# Reading a nanobody interface with a DUF370 protein, side chain by side chain

A loop tyrosine stands out as the only aromatic residue in this site on a DUF370 domain-containing protein from Bacillota (the sequence may cover just one domain). Around it, the site spans loops, strands and a helical face rich in charged side chains. The binder was a 126-residue nanobody.

Target sequence: MYIHLGNEISVSDKCVTGIFDLENTTIGKATKEFLERAEREKRVVNVSYEMPKSFIVCNERGREVVYISQISVATLRKRANTLF

Starting nanobody: EVQLQASGGGLVQAGGSLRLSCAASGRTNRVYQMAWFRQAPGKEREFVTAIHWLLGSTSYTDSVKGRFTISRDNAKNTVYLEMNSLKPEDTAVYYCATATTFGFRISARPGEYQYWGQGTQVTVSS

Predicted starting complex, target first:
Amino acid sequence: MYIHLGNEISVSDKCVTGIFDLENTTIGKATKEFLERAEREKRVVNVSYEMPKSFIVCNERGREVVYISQISVATLRKRANTLF
Amino acid sequence: EVQLQASGGGLVQAGGSLRLSCAASGRTNRVYQMAWFRQAPGKEREFVTAIHWLLGSTSYTDSVKGRFTISRDNAKNTVYLEMNSLKPEDTAVYYCATATTFGFRISARPGEYQYWGQGTQVTVSS
């Protein structure tokens, strides 16, 4: 099953390792370093270049990929939960 | 589109201080980082400092660390540059710029910035 992240981009629910909030939470130092490192290593996929609400961590064939989505964490988690 | 208005430049003696402002207007919900660049006569435009709108991260070129401080007021869509202990080599036109393509890392490359203010002259006399 696939989870829609916006702009016709979808990821397999089997690959998702986490869904994280960017709009309603304080972004700690460890998270900032993780996101900056993922971008430096070209592991970030921007679903849209508008202000993001969430990031989604996936393992895609042994490669960690971080998707940046404008869809809220609540909506994405509901979509993920309806697959189970 | 985003419009940027830089202000606060002027003439100051070495060792003095100035505060620059850069106000953003227009489609400001797409501003993800704002930076200051400077260009002295006959030189290439160089990165001075930037602040990330989402992460709050800052970056400074080595020659201004400890003397310059960038800050932001998100409610006013404005960044400030506090410049202390000014030196004649700081003399330049200071430009503010914004990136509207989202990224987590601050870029020092001018080509990564889509909108530019007209600049404000800073002159530091010895």

All structures and outcomes here were computed rather than measured, with the effect of each change inferred from a prediction of the complex. Numbering runs sequentially along each chain, without an antibody scheme.

In the starting model, the nanobody's CDR1 placed Tyr32 against the target's Tyr49–Met51 loop. In CDR2, Leu54 and Leu55 touched the target's Leu22, Ile27 and Lys32, while Ser57 hydrogen-bonded to Glu36. CDR3 reached the loop with Thr101 and Phe102, and the helix with Phe104 and Arg105.

Every change was made in the nanobody, and each mutant was compared with the template, meaning the best design up to that point.

## Leucine 55 to tyrosine

Changing leucine 55 to tyrosine left the template as the better predicted binder. Leu55 had rested against the target's Ile27 and Lys32, with a backbone hydrogen bond to Lys32. The mutant could not be placed reliably, so its contacts were unknown, but a rigid ring may have fitted this spot less well than a branched aliphatic chain.

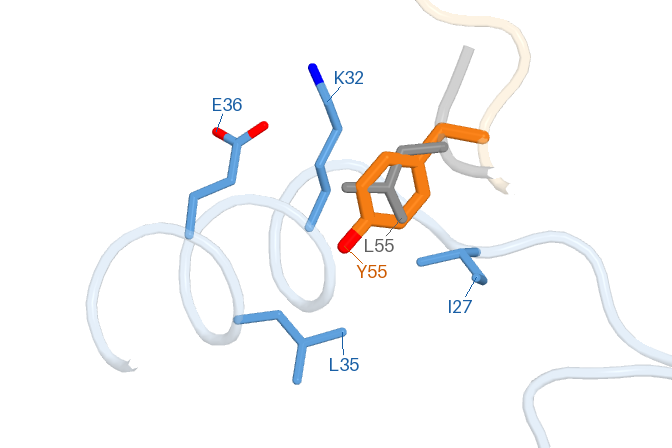
Leucine 55 to tyrosine near the target's Ile27, Lys32, Leu35 and Glu36, with the old side chain gray, the new one orange and target residues blue. The close-ups each come from a single predicted structure, whose polar contacts are dashed; the text follows the consensus of the predictions, so the two can differ.

## Arginine 105 to tyrosine

Taken on its own, arginine 105 to tyrosine appeared to disfavor binding in the prediction. Arg105 had lain along the target's Glu36, Glu39 and Arg40, uncomfortably near the positive charge of the last. Tyrosine removed that repulsion, yet gave no trustworthy pose. A bulky ring perhaps suited this charged surface poorly.

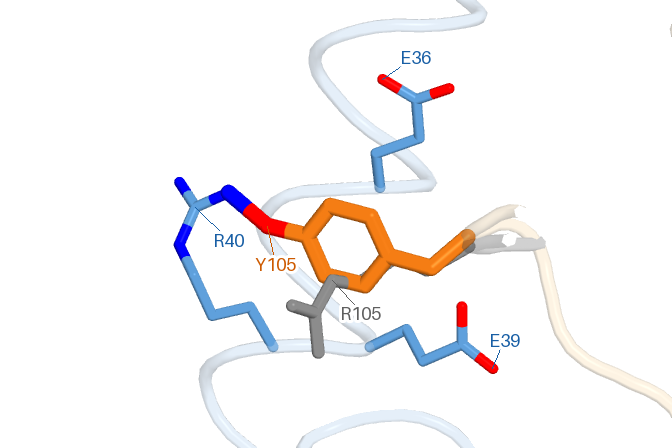
Arginine 105 to tyrosine beside the target's Glu36, Glu39 and Arg40.

## Tyrosine 32 to histidine

When tyrosine 32 to histidine was introduced, the modelled complex was tighter. Tyr32 had hydrogen-bonded to the target backbone at Tyr49, Glu50 and Met51. Histidine kept only the Tyr49 bond, though it still lay against Glu50 and Met51, and the nanobody's Ser57 lost its bond to Glu36.

In exchange, the nanobody's Trp53 reached Met51, and Leu54 reached both Met51 and Pro52. The smaller ring may have let CDR2 settle onto the target loop. This mutant became the template.

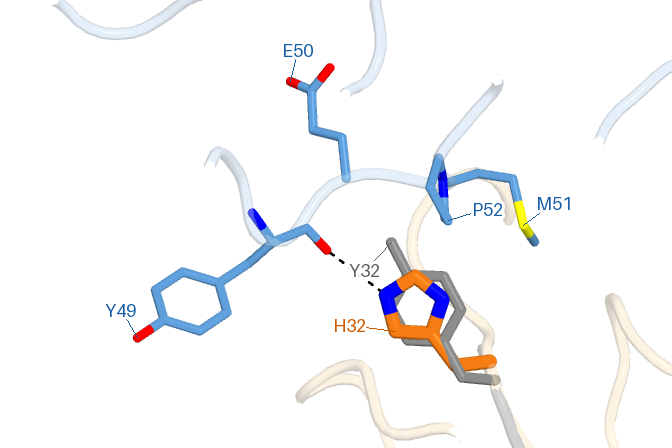
Tyrosine 32 to histidine against the target's Tyr49, Glu50, Met51 and Pro52.

## Leucine 55 to phenylalanine

With leucine 55 to phenylalanine, the nanobody likely ranked below the template in predicted binding. The ring still touched the target's Ile27 and Lys32, but the backbone bond to Lys32 disappeared and neighboring Leu54 left Pro52. A new backbone bond from the nanobody's Phe102 to Asn46 did not compensate. Two aromatics had now fared poorly here, suggesting trouble with the ring itself, beyond tyrosine's hydroxyl.

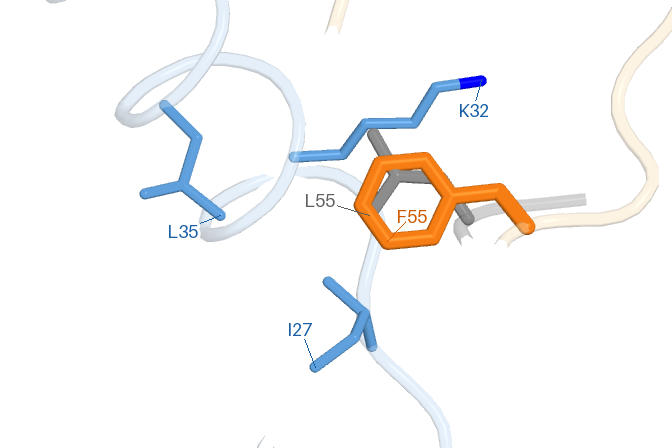
Leucine 55 to phenylalanine near the target's Ile27, Lys32 and Leu35.

## Phenylalanine 104 to isoleucine

Next to the template, the phenylalanine 104 to isoleucine mutant was predicted to bind worse. Phe104 had sat among the target's Leu35, Glu36, Glu39, Val44 and Ile68, where helix meets strands. Isoleucine kept most of these contacts and the backbone bond to Glu39, but missed Ile68, while the nanobody's Arg105 slipped off Arg40. It was hydrophobic enough, but apparently too short.

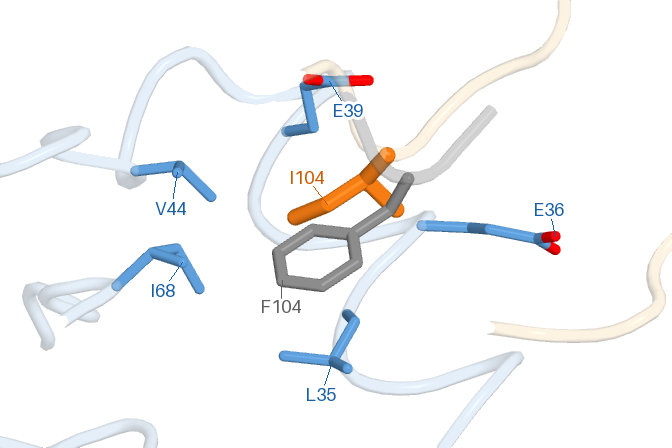
Phenylalanine 104 to isoleucine among the target's Leu35, Glu36, Glu39, Val44 and Ile68.

## Phenylalanine 104 to arginine

After changing phenylalanine 104 to arginine, the template remained by far the better predicted binder. No dependable pose emerged. Despite the nearby glutamates, arginine would have brought a charge toward the target's Leu35, Val44 and Ile68, where shedding its water would probably be costly.

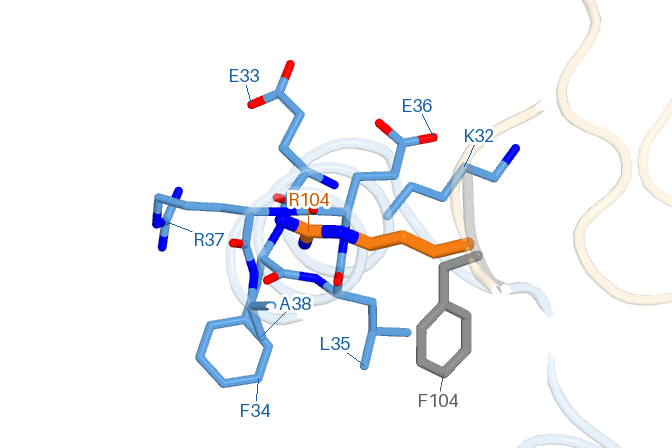
Phenylalanine 104 to arginine, overlaid on the template's pose beside the target's Lys32 through Ala38.

## Leucine 54 to valine, leucine 55 to valine and phenylalanine 102 to leucine

Taken together, leucine 54 to valine, leucine 55 to valine and phenylalanine 102 to leucine appeared to disfavor predicted binding strongly. The leucines had covered the target's Leu22, Ile27, Lys32, Met51 and Pro52, and Phe102 had touched Pro52 and Ile68. The mutant's placement was uncertain. Shrinking all three plausibly removed too much hydrophobic surface, though no single change could be blamed.

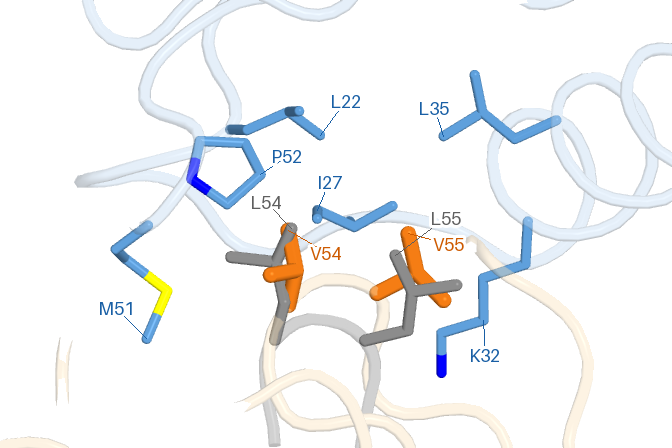
Leucines 54 and 55 to valine near the target's Leu22, Ile27, Lys32, Met51 and Pro52.

## Phenylalanine 102 to glutamate

When phenylalanine 102 to glutamate was introduced, the predicted complex was much weaker. The ring had lain against the target's Pro52 and Ile68, neither of which offers a carboxylate a side-chain partner. The mutant had no convincing pose, but the likely cost was lost packing plus a charge on a nonpolar surface.

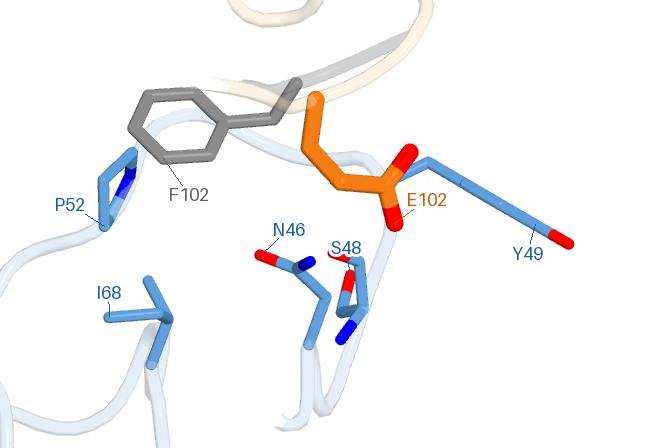
Phenylalanine 102 to glutamate near the target's Asn46, Tyr49, Pro52 and Ile68.

## Phenylalanine 104 to tyrosine

With phenylalanine 104 to tyrosine, the nanobody ranked far below the template as a predicted binder. One added hydroxyl left the docking unresolved. The pocket lined by the target's Leu35, Val44 and Ile68 may have lacked room or a hydrogen-bond partner for it. Together with isoleucine and arginine, this pointed to a need for both the right size and a nonpolar tip.

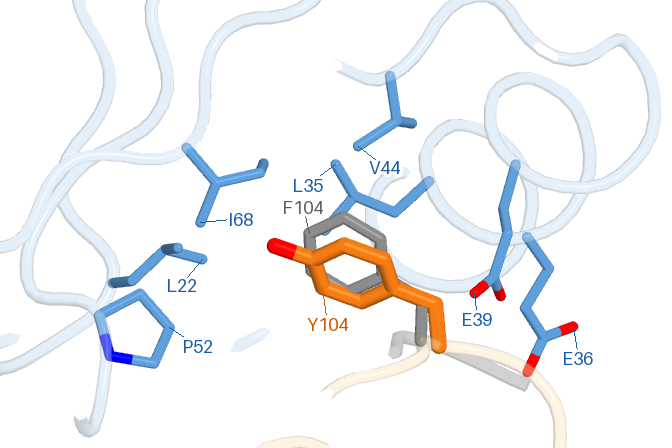
Phenylalanine 104 to tyrosine among the target's Leu35, Glu36, Glu39, Val44 and Ile68.

## Arginine 30 to asparagine and threonine 101 to isoleucine

Next to the template, the mutant combining arginine 30 to asparagine and threonine 101 to isoleucine was predicted to bind better. Arg30 had made no lasting contact, whereas Asn30 lay against the target's Glu50 and hydrogen-bonded to the Met51 backbone. Ile101 stayed on Tyr49, offering the ring a more hydrophobic neighbor than threonine.

Elsewhere, the nanobody's Phe102 formed a backbone-to-backbone bond with Tyr49 and Leu54 reached Ile27, while His32 lost its Tyr49 bond and Trp53 left Met51. Either change could have driven the gain, and both entered the template.

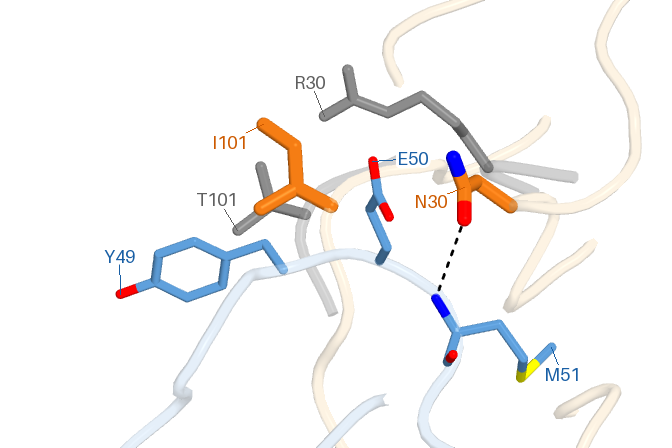
Arginine 30 to asparagine and threonine 101 to isoleucine along the target's Tyr49, Glu50 and Met51.

## Arginine 105 to asparagine

Once arginine 105 was changed to asparagine, the template was outperformed in predicted binding. Arg105 had by then formed a salt bridge with the target's Glu39. Asparagine gave that up but kept the backbone bond to Glu39, adding hydrogen bonds to Glu39, Arg40 and the Glu36 backbone. A short, neutral amide both donates and accepts, which probably suited a patch carrying both charges. The change was carried forward.

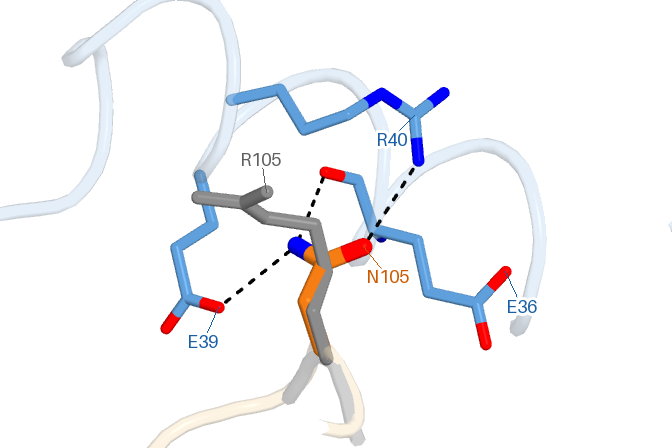
Arginine 105 to asparagine beside the target's Glu36, Glu39 and Arg40.

## Asparagine 29 to serine, glutamine 33 to methionine and glycine 103 to arginine

As a group, asparagine 29 to serine, glutamine 33 to methionine and glycine 103 to arginine appeared to favor binding in the model. The contacts did not explain why. Before and after, position 29 only grazed the target's Met51, position 103 only grazed Glu39, and position 33 had no consistent partner. All three joined the template, with none individually credited.

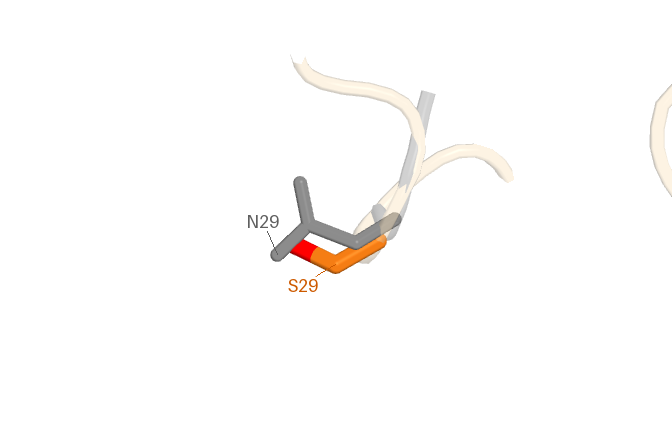
Asparagine 29 to serine, with no target residue near enough to draw.

## Asparagine 105 to tyrosine

When asparagine 105 to tyrosine was introduced, the computed complex was weaker. Only the backbone bond to the target's Glu39 survived. The nanobody's Ser57, which had regained its bond to Glu36, lost it again. Tyrosine had now lost to both arginine and asparagine here, and seemed unable to reproduce the amide's close-range bonds.

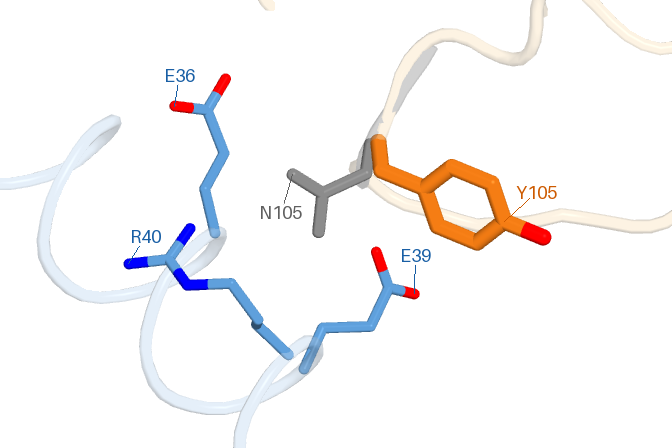
Asparagine 105 to tyrosine beside the target's Glu36, Glu39 and Arg40.

## Serine 57 to tryptophan

With serine 57 to tryptophan, the nanobody likely ranked alongside the template in predicted binding. The indole traded serine's bond to the target's Glu36 for packing against Ile27 and Lys32. The nanobody's His32 regained its Tyr49 bond and Arg103 settled against Glu39, but Asn30 lost its loop contacts and Leu54 left Leu22. Gains and losses seemingly cancelled, and serine stayed.

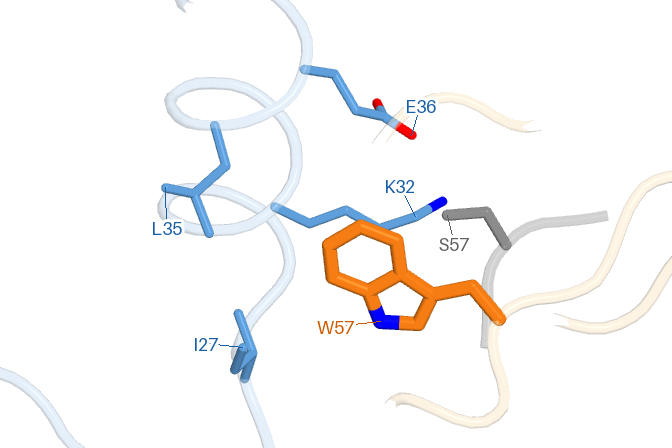
Serine 57 to tryptophan near the target's Ile27, Lys32, Leu35 and Glu36.

## Serine 29 to threonine

Next to the template, the serine 29 to threonine mutant was predicted to bind about equally well. Both side chains merely brushed the target's Met51, so the extra methyl presumably had little to act on. The template kept serine.

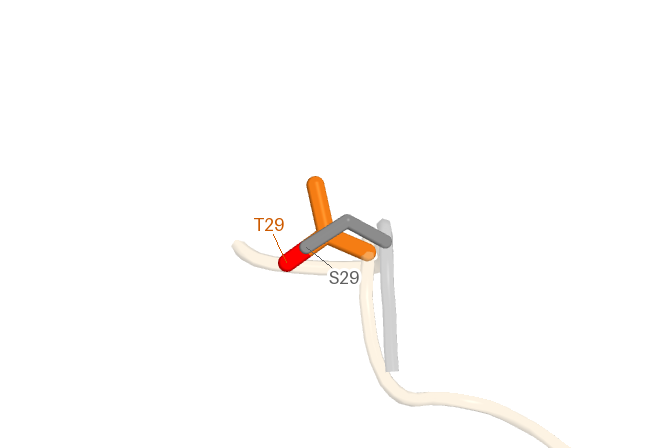
Serine 29 to threonine, with no target residue within drawing range.

## Asparagine 105 to lysine

Changing asparagine 105 to lysine left the template ahead in predicted binding. Although two target glutamates were close, lysine formed no salt bridge and kept only the backbone bond to Glu39. The nanobody's Leu55 and Ser57 also lost touch with Glu36. Like arginine, lysine is long and cannot accept a side-chain hydrogen bond from Arg40, which may explain why both trailed asparagine.

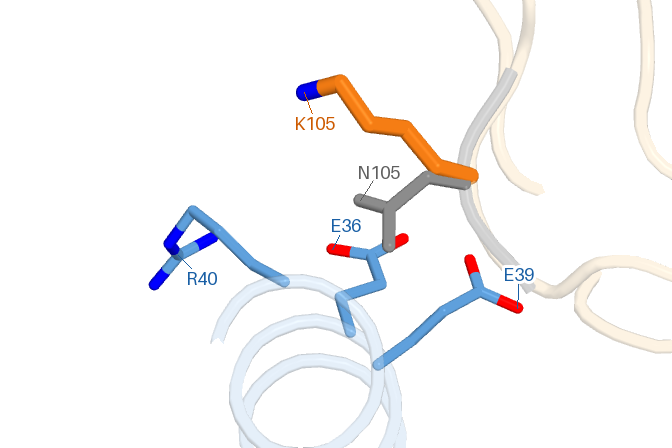
Asparagine 105 to lysine beside the target's Glu36, Glu39 and Arg40.

## Leucine 54 to isoleucine and arginine 103 to glycine

Taken together, leucine 54 to isoleucine and arginine 103 to glycine appeared to disfavor modelled binding. Ile54 kept the target's Met51 and Pro52 but lost Leu22 and Ile27, and neighboring Leu55 also left Ile27. Position 103 skimmed Glu39 either way. Branching closer to the backbone may have shortened the reach of position 54, although a cost from restoring glycine could not be excluded.

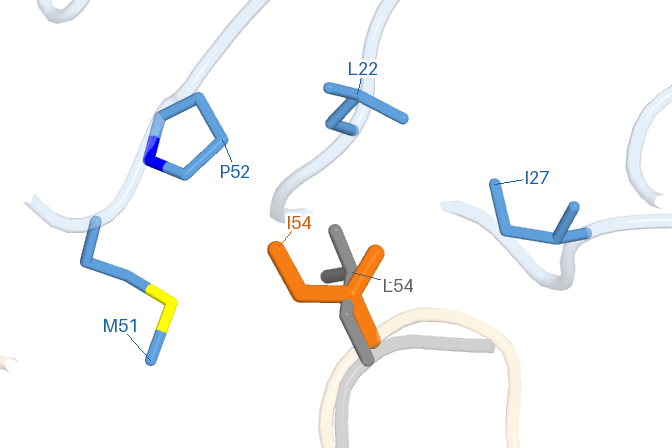
Leucine 54 to isoleucine among the target's Leu22, Ile27, Met51 and Pro52.

## Serine 57 to asparagine

When serine 57 to asparagine was introduced, the predicted complex was essentially no different. The amide took over the hydrogen bond to the target's Glu36, while the nanobody's Leu55 lost its contact with that residue. As with tryptophan, position 57 seemed tolerant, and the template was unchanged.

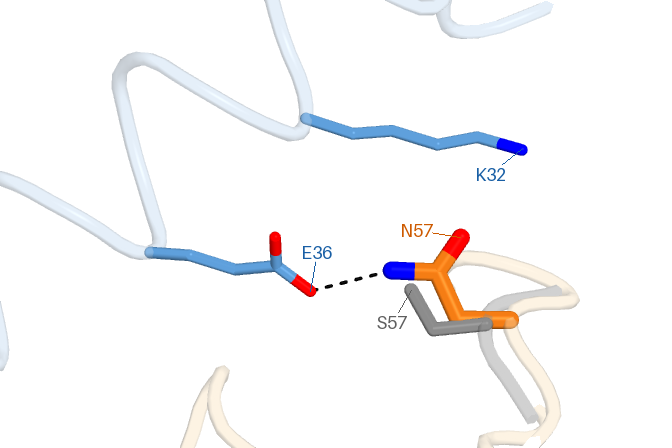
Serine 57 to asparagine near the target's Lys32 and Glu36.

## Asparagine 30 to histidine and asparagine 105 to aspartate

With asparagine 30 to histidine and asparagine 105 to aspartate, the nanobody fell far below the template in predicted binding. His30 hydrogen-bonded to the target's Glu50 in place of the Met51 backbone. Asp105 kept only the backbone bond to Glu39 and put a negative charge beside that glutamate, while the nanobody's Ser57 lost Glu36. Repulsion was a plausible cause, since aspartate closely matches asparagine in shape, but the two changes were not separated.

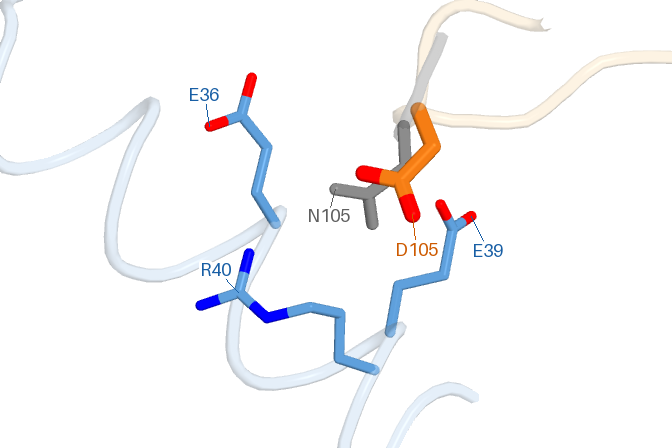
Asparagine 105 to aspartate beside the target's Glu36, Glu39 and Arg40.

## The resulting design and the target's preferences

The best design was the template completed by the changes at positions 29, 33 and 103. It differed from the start at Ser29, Asn30, His32, Met33, Ile101, Arg103 and Asn105. It was predicted to bind far better than the starting nanobody, with a confidently modelled interface.

Final nanobody: EVQLQASGGGLVQAGGSLRLSCAASGRTSNVHMMAWFRQAPGKEREFVTAIHWLLGSTSYTDSVKGRFTISRDNAKNTVYLEMNSLKPEDTAVYYCATATIFRFNISARPGEYQYWGQGTQVTVSS

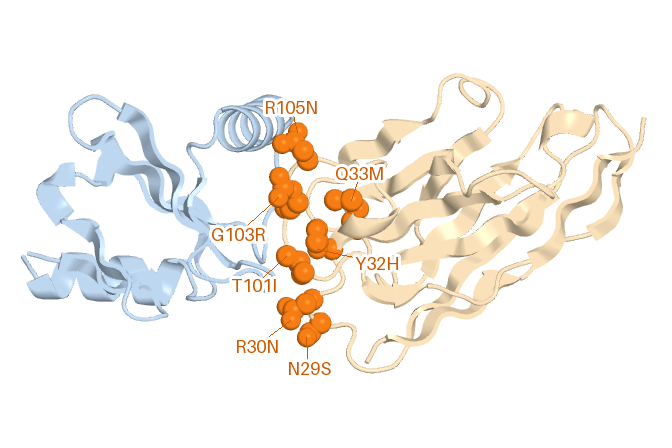
The whole final complex, with the target pale blue, the nanobody pale orange and side chains that differ from the start as orange spheres.

The predictions favored a hydrophobic center of four nanobody residues. Phe104 filled the pocket at the target's Leu35, Val44 and Ile68, and Phe102 covered Tyr49, Met51, Pro52 and Ile68. Leu54 spanned Leu22, Ile27, Met51 and Pro52, with Leu55 alongside on Ile27, Lys32 and Glu36.

Around that center, they favored compact polar side chains: asparagine at 105 for the target's Glu36, Glu39 and Arg40, and histidine over tyrosine at 32. Asn30 on the loop backbone and Ile101 on Tyr49 were supported only as a pair. Positions 29 and 57 tolerated the alternatives tried.

They argued against charge at 102 or 104, a hydroxyl or a shorter side chain at 104, aromatic rings at 55, and tyrosine or long cationic side chains at 105. More tentatively, because these came with other changes, they also disfavored aspartate at 105 and beta-branched replacements for the two CDR2 leucines.